User: The target is a DUF721 domain-containing protein from the Bacteroidota/Chlorobiota group: MKHIDTKSRINKTLCLKEELESFMNYIGLDSKMQELKIIEIWNECVGDAISNYSTPVGIRKNKLIVKAENAAWRYELSLKKEEIINNLNKKLKNKIIREIIFV

The starting binder is a nanobody: QLQLVESGGGLVQAGGSMRLSCAASGTISVYEVGWHRQAPGKQRELVARIIFRNTKYDDSVKGRFTISRDNTKNTVYLQMNSLKVEDTAVYYCAAAEITWYFKRERYDYWGQGTQVTVSS

Structure prediction before any mutation:
């Protein structure tokens, strides 16, 4: 009986299936949980001072959309856009944000 | 579910101007909105899109077409100037939700289309 090799492959397949099933069961909460996670990562990347005057409001493709309190903050944050994108992608452990749109 | 209704199409002479309207049944300002066109025998192509105050245009229409939004009327416009025969197509308004997922997305809601015919 192929206990260890078969069980190891079955366990890996079950772990992947469990991740997929957890994701599927998570769909009802997934939007809200992802929202909270993205907001948390934003706050960590830009710090408390900036996060009091800016917050993510959504994603379109590879663009993060961030509401800034006023035009002055939109301008200041736009000057740091490349640095912020790099830090956000580092926290996400993926190079998936390609642009930030300040609104 | 968001509904979109295009209007403003018709026949126009080359060099002329026309404005298309896309009226939305809900708050349009929280969507990305794109104008697309499909000429006979060709694939549908994105012409212009607006997301909040950010706009982008296909190279074939840059400087001639302008996309804009009136949030009080929940309407998105496509102002088309210096029209060419090659602009003849059915023009579609489409909208996409802003999500919390990083993935490739298509436009989710489509209007029925409005014919634009540019005669020489």
């Amino acid at each position: 009986m192929k206990h260890i090799d078969t069980k190891s492959r079955i366990n890996k397949t079950l772990c992947l299936k469990e991740e997929l099933e957890s994701f599927m069961n998570y769909i009802g909460l997934d939007s809200k949980m992802q929202e909270l996670k993205i907001i948390e990562i934003w706050n960590e990347c830009v710090g408390d001072a900036i996060s009091n005057y800016s917050t993510p409001v959504g994603i379109r493709k590879n663009k993060l959309i961030v509401k800034a309190e006023n035009a002055a903050w939109r301008y200041e944050l736009s000057l740091k856009k490349e640095e912020i994108i790099n830090n956000l992608n580092k926290k996400l452990k993926n190079k998936i944000i390609r642009e930030i749109i300040f609104v | 579910q968001l509904q979109l209704v295009e209007s403003g199409g018709g026949l126009v002479q080359a060099g002329g101007s026309m404005r298309l309207s896309c009226a939305a049944s809900g708050t349009i300002s929280v969507y990305e909105v794109g104008w697309h066109r499909q000429a006979p025998g060709k694939q549908r192509e994105l012409v212009a899109r607006i997301i909040f105050r950010n706009t982008k245009y296909d190279d074939s229409v840059k400087g001639r077409f302008t996309i804009s939004r009136d949030n009080t009327k929940n309407t998105v416009y496509l102002q088309m100037n210096s029209l060419k025969v090659e602009d003849t197509a059915v023009y579609y308004c489409a909208a996409a939700e802003i999500t919390w997922y990083f993935k490739r997305e298509r436009y989710d809601y489509w209007g029925q289309g409005t014919q634009v015919t540019v005669s020489s």

Where do they meet?

Expert: The nanobody's CDR3 lies along the target strand from P56 to R60 and reaches the helix carrying Q34, E35 and I38. CDR1 meets target R60, while CDR2 covers target I65, I101 and V103. Numbering is sequential along each chain, with no antibody scheme.

Every effect comes from comparing computer models of the complex, so structures and outcomes alike are predicted, not measured. Each candidate makes replacements in the parent, the best binder so far.

User: Are E32Y and W100Y together tolerated without loss of predicted affinity?

Expert: No, much of it is lost in the model. In the parent, binder E32 forms a salt bridge with target R60, and W100 rests against target E35, I38 and P56 through G58. The candidate cannot be placed reliably, so its contacts are unknown and neither replacement can be blamed alone.

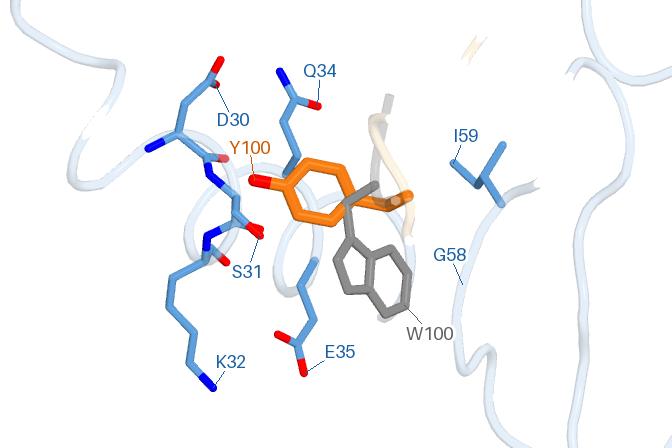
W100Y overlaid on the parent's pose, with the old side chain gray, the new one orange and target residues including Q34, E35 and G58 blue. Here and below, any dashes link polar atoms that lie close in one sampled model; the text follows the consensus of the predictions, so the two can differ.

User: Describe how the E105M candidate binds compared with the parent.

Expert: It is predicted to bind far more weakly. Methionine cannot reproduce the salt bridge from binder E105 to target R60, and no dependable pose emerges. Losing negative charge beside that arginine is a plausible cause.

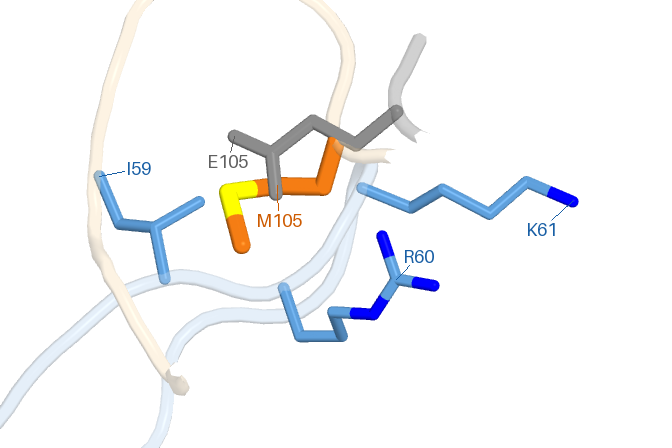
E105M overlaid on the parent's pose, near target I59, R60 and K61.

User: If R53Q and K103Q were made, would the binder lose grip?

Expert: Yes, its modelled grip loosens sharply. In the parent, binder R53 sits near the like-charged target R74, and K103 grazes target K61. Neutral glutamines might seem helpful there, yet the candidate finds no clear placement. The contacts do not explain this.

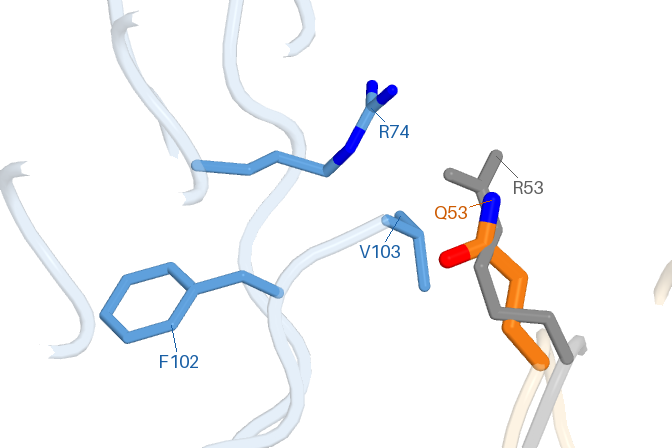
R53Q overlaid on the parent's pose, near target R74, F102 and V103.

User: Would W100F with F102I bind weaker than the parent, or stronger?

Expert: Much weaker, the prediction says. Binder W100 spans the target's helix and strand, while binder F102 nestles among target I38, I59, L92, I96 and I97. Shrinking both probably removes too much packing, though there is no trustworthy pose to inspect.

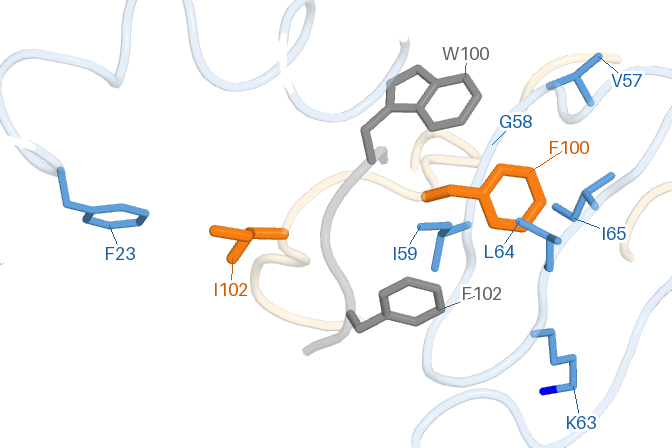
W100F and F102I overlaid on the parent's pose, near target V57, G58, I59 and I65.

User: Are R53D and K103D tolerated?

Expert: Yes, and predicted affinity even improves greatly, making this the new parent. Two positive side chains near target R74 and K61 give way to aspartates with no lasting contacts. Elsewhere, binder F52 gains packing on target V57 and W100 a backbone hydrogen bond to target Q34, while binder I51 leaves target R60 and I98 leaves target I59.

Since the glutamine pair fares badly, removing positive charge seems insufficient. Added negative charge may suit this basic surface, but neither aspartate is tried alone.

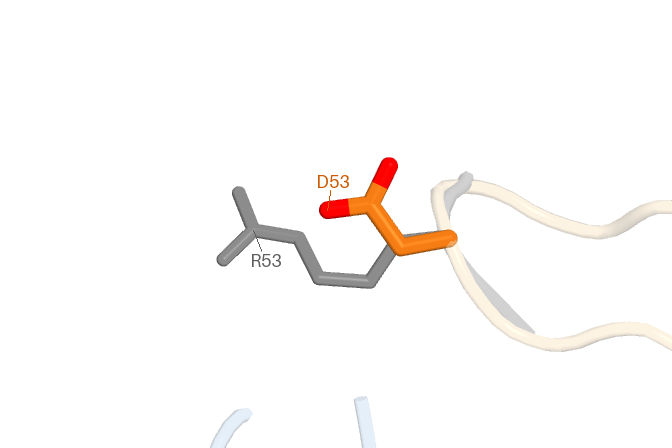
R53D, with the earlier binder overlaid on the candidate's pose and no target residue close enough to draw.

User: How does W100H bind compared with this parent?

Expert: Far more weakly in the model. Binder W100 lies across target Q34, E35, I38 and P56 through G58. Histidine yields no reliable pose, perhaps because its smaller, more polar ring cannot cover that surface.

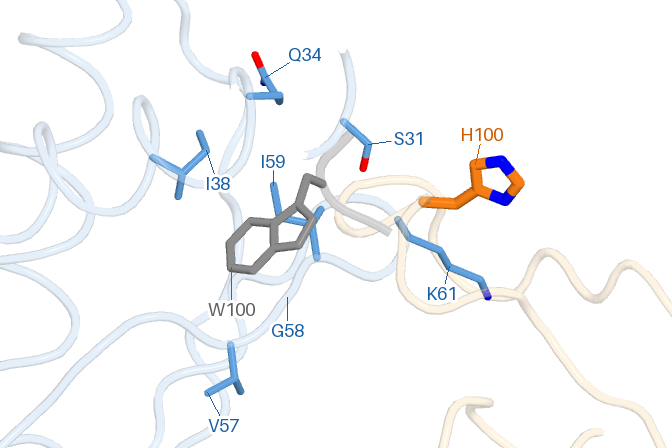
W100H overlaid on the parent's pose, near target Q34, I38, V57 and G58.

User: Would F102I alone lose grip?

Expert: Yes, its grip is expected to loosen. Isoleucine keeps the phenylalanine's contacts with target I59, I96 and I97 but loses N62 and L92. Being hydrophobic is apparently not enough without the ring's reach.

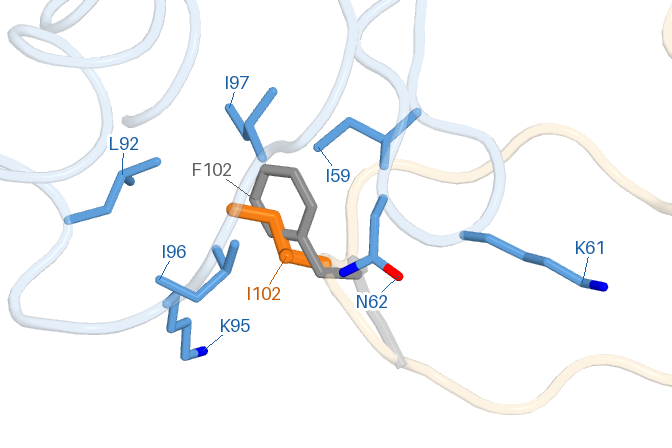
F102I among target I59, N62, L92, I96 and I97.

User: Would F102Y bind weaker or stronger?

Expert: Weaker, by prediction. Of the phenylalanine's partners, tyrosine retains only target I59, and binder W100 loses its backbone hydrogen bond to target Q34. The added hydroxyl probably fits poorly in this largely nonpolar pocket.

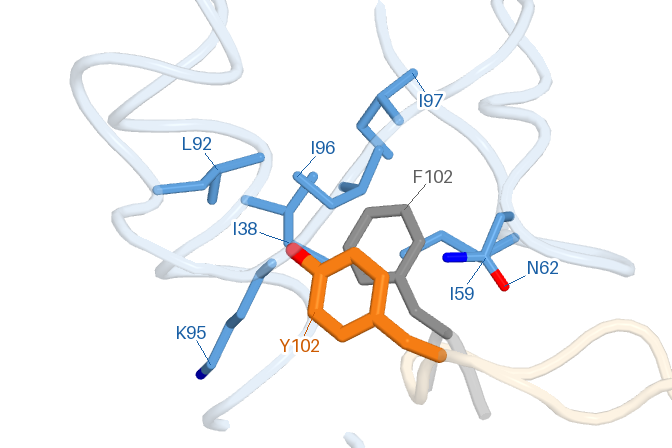
F102Y beside target I38, I59, L92, I96 and I97.

User: Is E32W tolerated?

Expert: No, computed affinity falls. Tryptophan still touches target R60 and adds K63, I65 and I101, while binder I98 and Y101 gain packing on target I59 and D30, respectively. But the salt bridge to R60 disappears, suggesting that the charge pair is worth more than the extra packing.

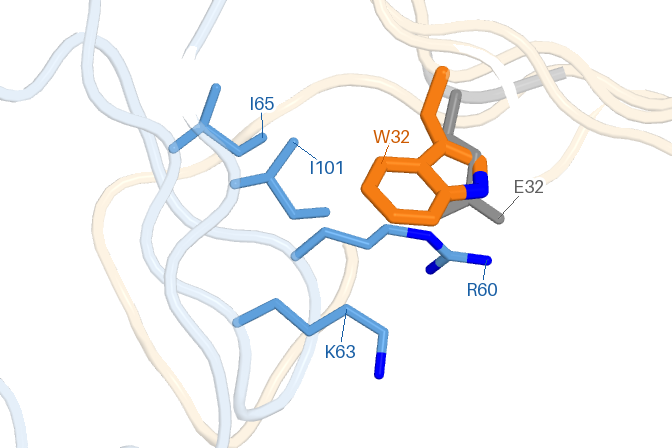
E32W beside target R60, K63, I65 and I101.

User: Describe how Y101F compares with the parent.

Expert: It is predicted to bind about as well, and the parent stays. Phenylalanine keeps the packing on target S31 and Q34 and trades the hydrogen bond to target D30 for simple contact. The hydroxyl looks dispensable.

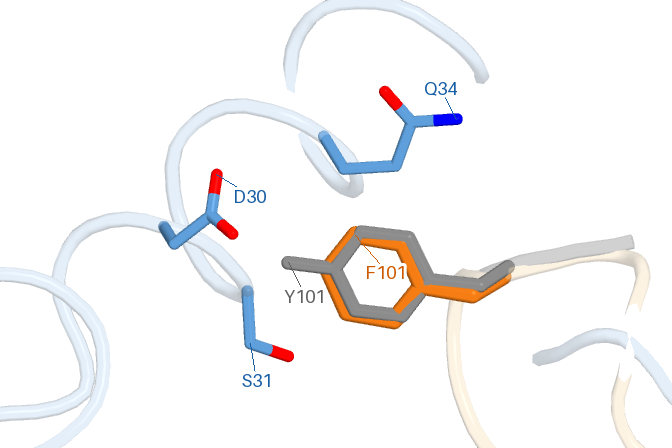
Y101F beside target D30, S31 and Q34.

User: If W100N were made, would it lose grip?

Expert: Yes, the predicted grip loosens greatly. Small, polar asparagine has little surface to replace tryptophan's packing from target I38 across to G58, which may be why no convincing pose appears.

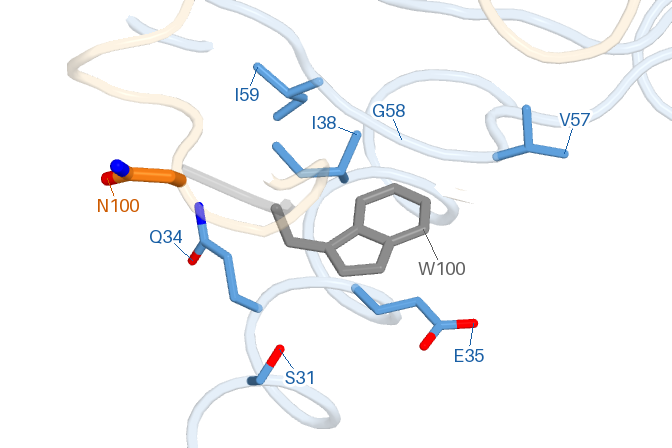
W100N overlaid on the parent's pose, near target Q34, E35, I38 and V57.

User: Would W100F with Y101R bind weaker or stronger?

Expert: Weaker, according to the model. Binder F100 keeps the tryptophan's packing partners, though its backbone hydrogen bond moves from target Q34 to Y26. Binder R101 loses the bond to target D30 and only brushes Q34 and I59, while binder K56 comes near the like-charged target K63. Losing the ring at 101 may matter, but the effects cannot be separated.

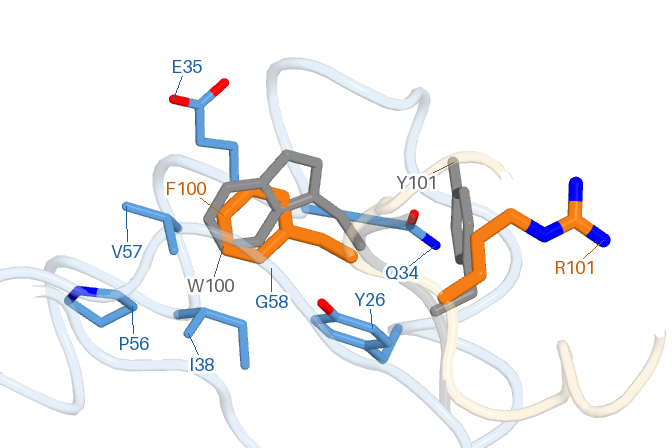
W100F and Y101R near target Y26, Q34, E35, I38 and V57.

User: Is I98L tolerated?

Expert: Yes, with predicted affinity essentially unchanged, so it is not carried forward. Leucine keeps isoleucine's contacts with target G58 and I65 and adds R60. Either aliphatic shape seems to fit.

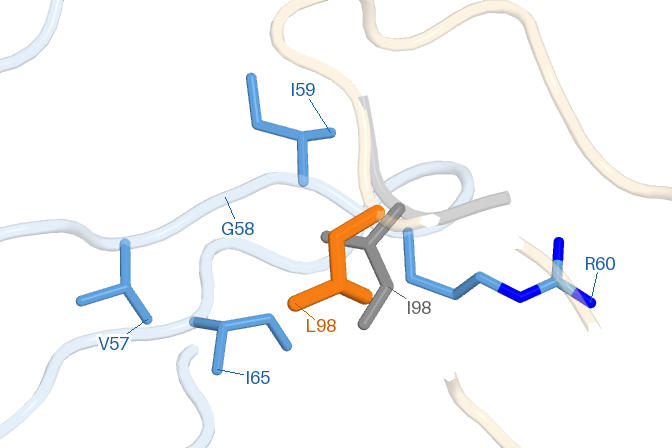
I98L beside target G58, R60 and I65.

User: How does F102L bind relative to the parent?

Expert: It is computed to bind far more weakly. Leucine gives up the packing on target I59, L92 and I97 and merely skims K61, N62 and I96. Alongside isoleucine and tyrosine, this points to a pocket suited to a flat, wholly nonpolar ring.

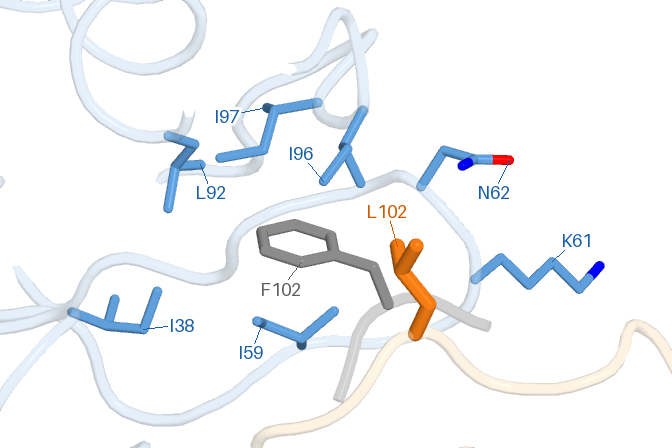
F102L near target I59, K61, N62, L92 and I96.

User: Would I51V with Y101H lose grip?

Expert: Yes, the modelled grip loosens. Binder position 51 shifts its contact from target I65 to target I101. Binder H101 keeps the hydrogen bond to target D30 and the packing on Q34 but loses S31, while binder W100 gains target I59. Either smaller side chain could be responsible.

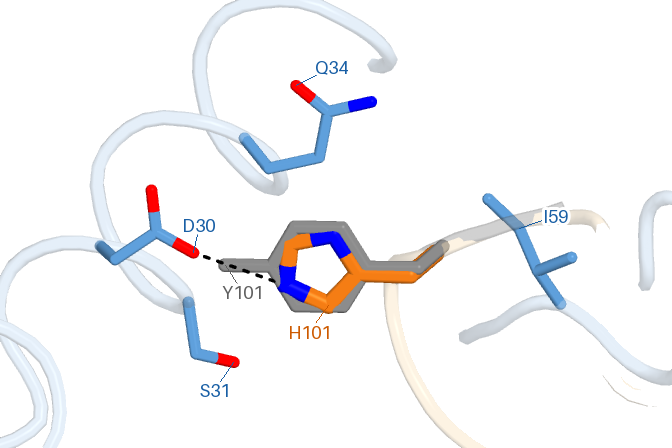
Y101H near target D30, S31, Q34 and I59.

User: Would R106D bind weaker or stronger?

Expert: Stronger, by prediction, and it becomes the parent. Arginine and aspartate both make only glancing contact with target R60, so direct contacts do not explain the gain. Reversing the charge near that arginine plausibly turns repulsion into attraction.

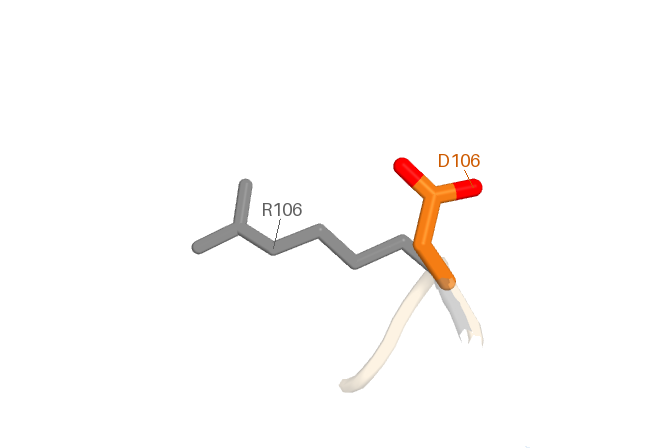
R106D, with no target residue close enough to draw.

User: Are V30R and Y107I tolerated?

Expert: Yes, and expected affinity improves, so both are carried forward. Binder V30 has no stable contact, whereas R30 hydrogen-bonds to the backbone of target V57. Binder position 107 just grazes target R60 before and after. Arginine's long reach to the strand may account for the gain, but neither replacement is isolated.

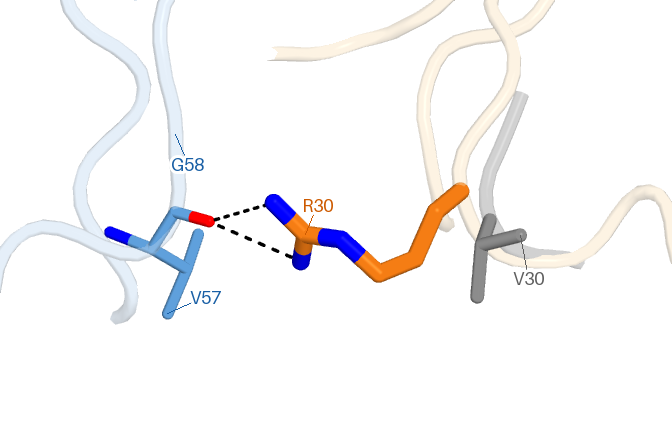
V30R beside target V57 and G58.

User: Describe how W100N with D103Y binds compared with this parent.

Expert: Far more weakly, the model suggests. Binder N100 touches and hydrogen-bonds to target E35 but abandons Q34, I38 and P56 through G58. Binder D103 lightly touches target R60 and K61, whereas Y103 brushes target I96, and binder F102 loses target N62. The drop agrees with W100N alone, although the lost negative charge may contribute.

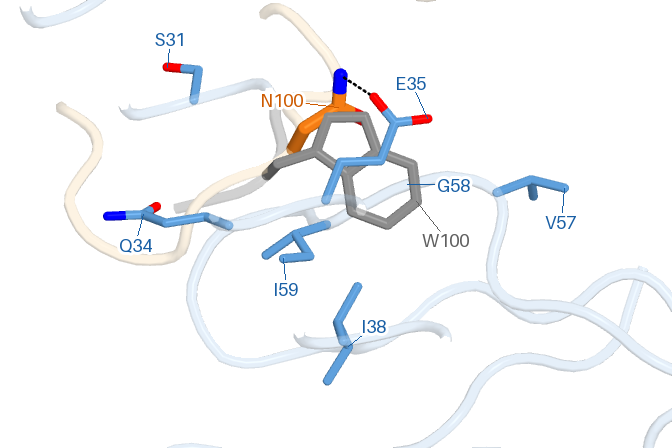
W100N near target Q34, E35, I38, V57 and G58.

User: Which candidate is best overall?

Expert: The one carrying V30R, R53D, K103D, R106D and Y107I: QLQLVESGGGLVQAGGSMRLSCAASGTISRYEVGWHRQAPGKQRELVARIIFDNTKYDDSVKGRFTISRDNTKNTVYLQMNSLKVEDTAVYYCAAAEITWYFDREDIDYWGQGTQVTVSS

It is predicted to bind far better than the start, with a confidently modelled interface. In this complex, binder D106 forms salt bridges with target R60 and K61, which supports the charge explanation for R106D.

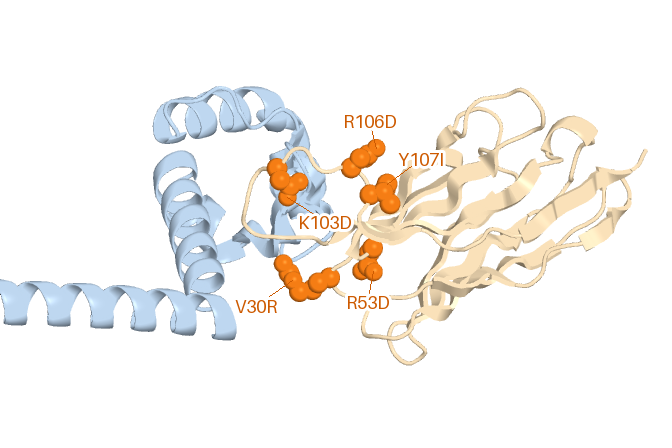
The whole final complex, with the target pale blue, the binder pale orange and the replaced side chains as orange spheres.

User: What does this target want from a binder?

Expert: The predictions favor a CDR3 that pairs its T99 backbone with target I59 and supplies two aromatic anchors: tryptophan at 100, between helix and strand, and phenylalanine at 102, against target I59, I96 and I97. Binder position 101 accepts tyrosine or phenylalanine, and 98 isoleucine or leucine.

Around that core, they favor acidic side chains at binder 32, 105 and 106, near target R60. Aspartates at binder 53 and 103 help as a pair, as does arginine at 30 with isoleucine at 107.

They argue against shrinking binder W100, putting an aliphatic or hydroxyl-bearing side chain at 102, or trading a salt bridge to target R60 for hydrophobic bulk.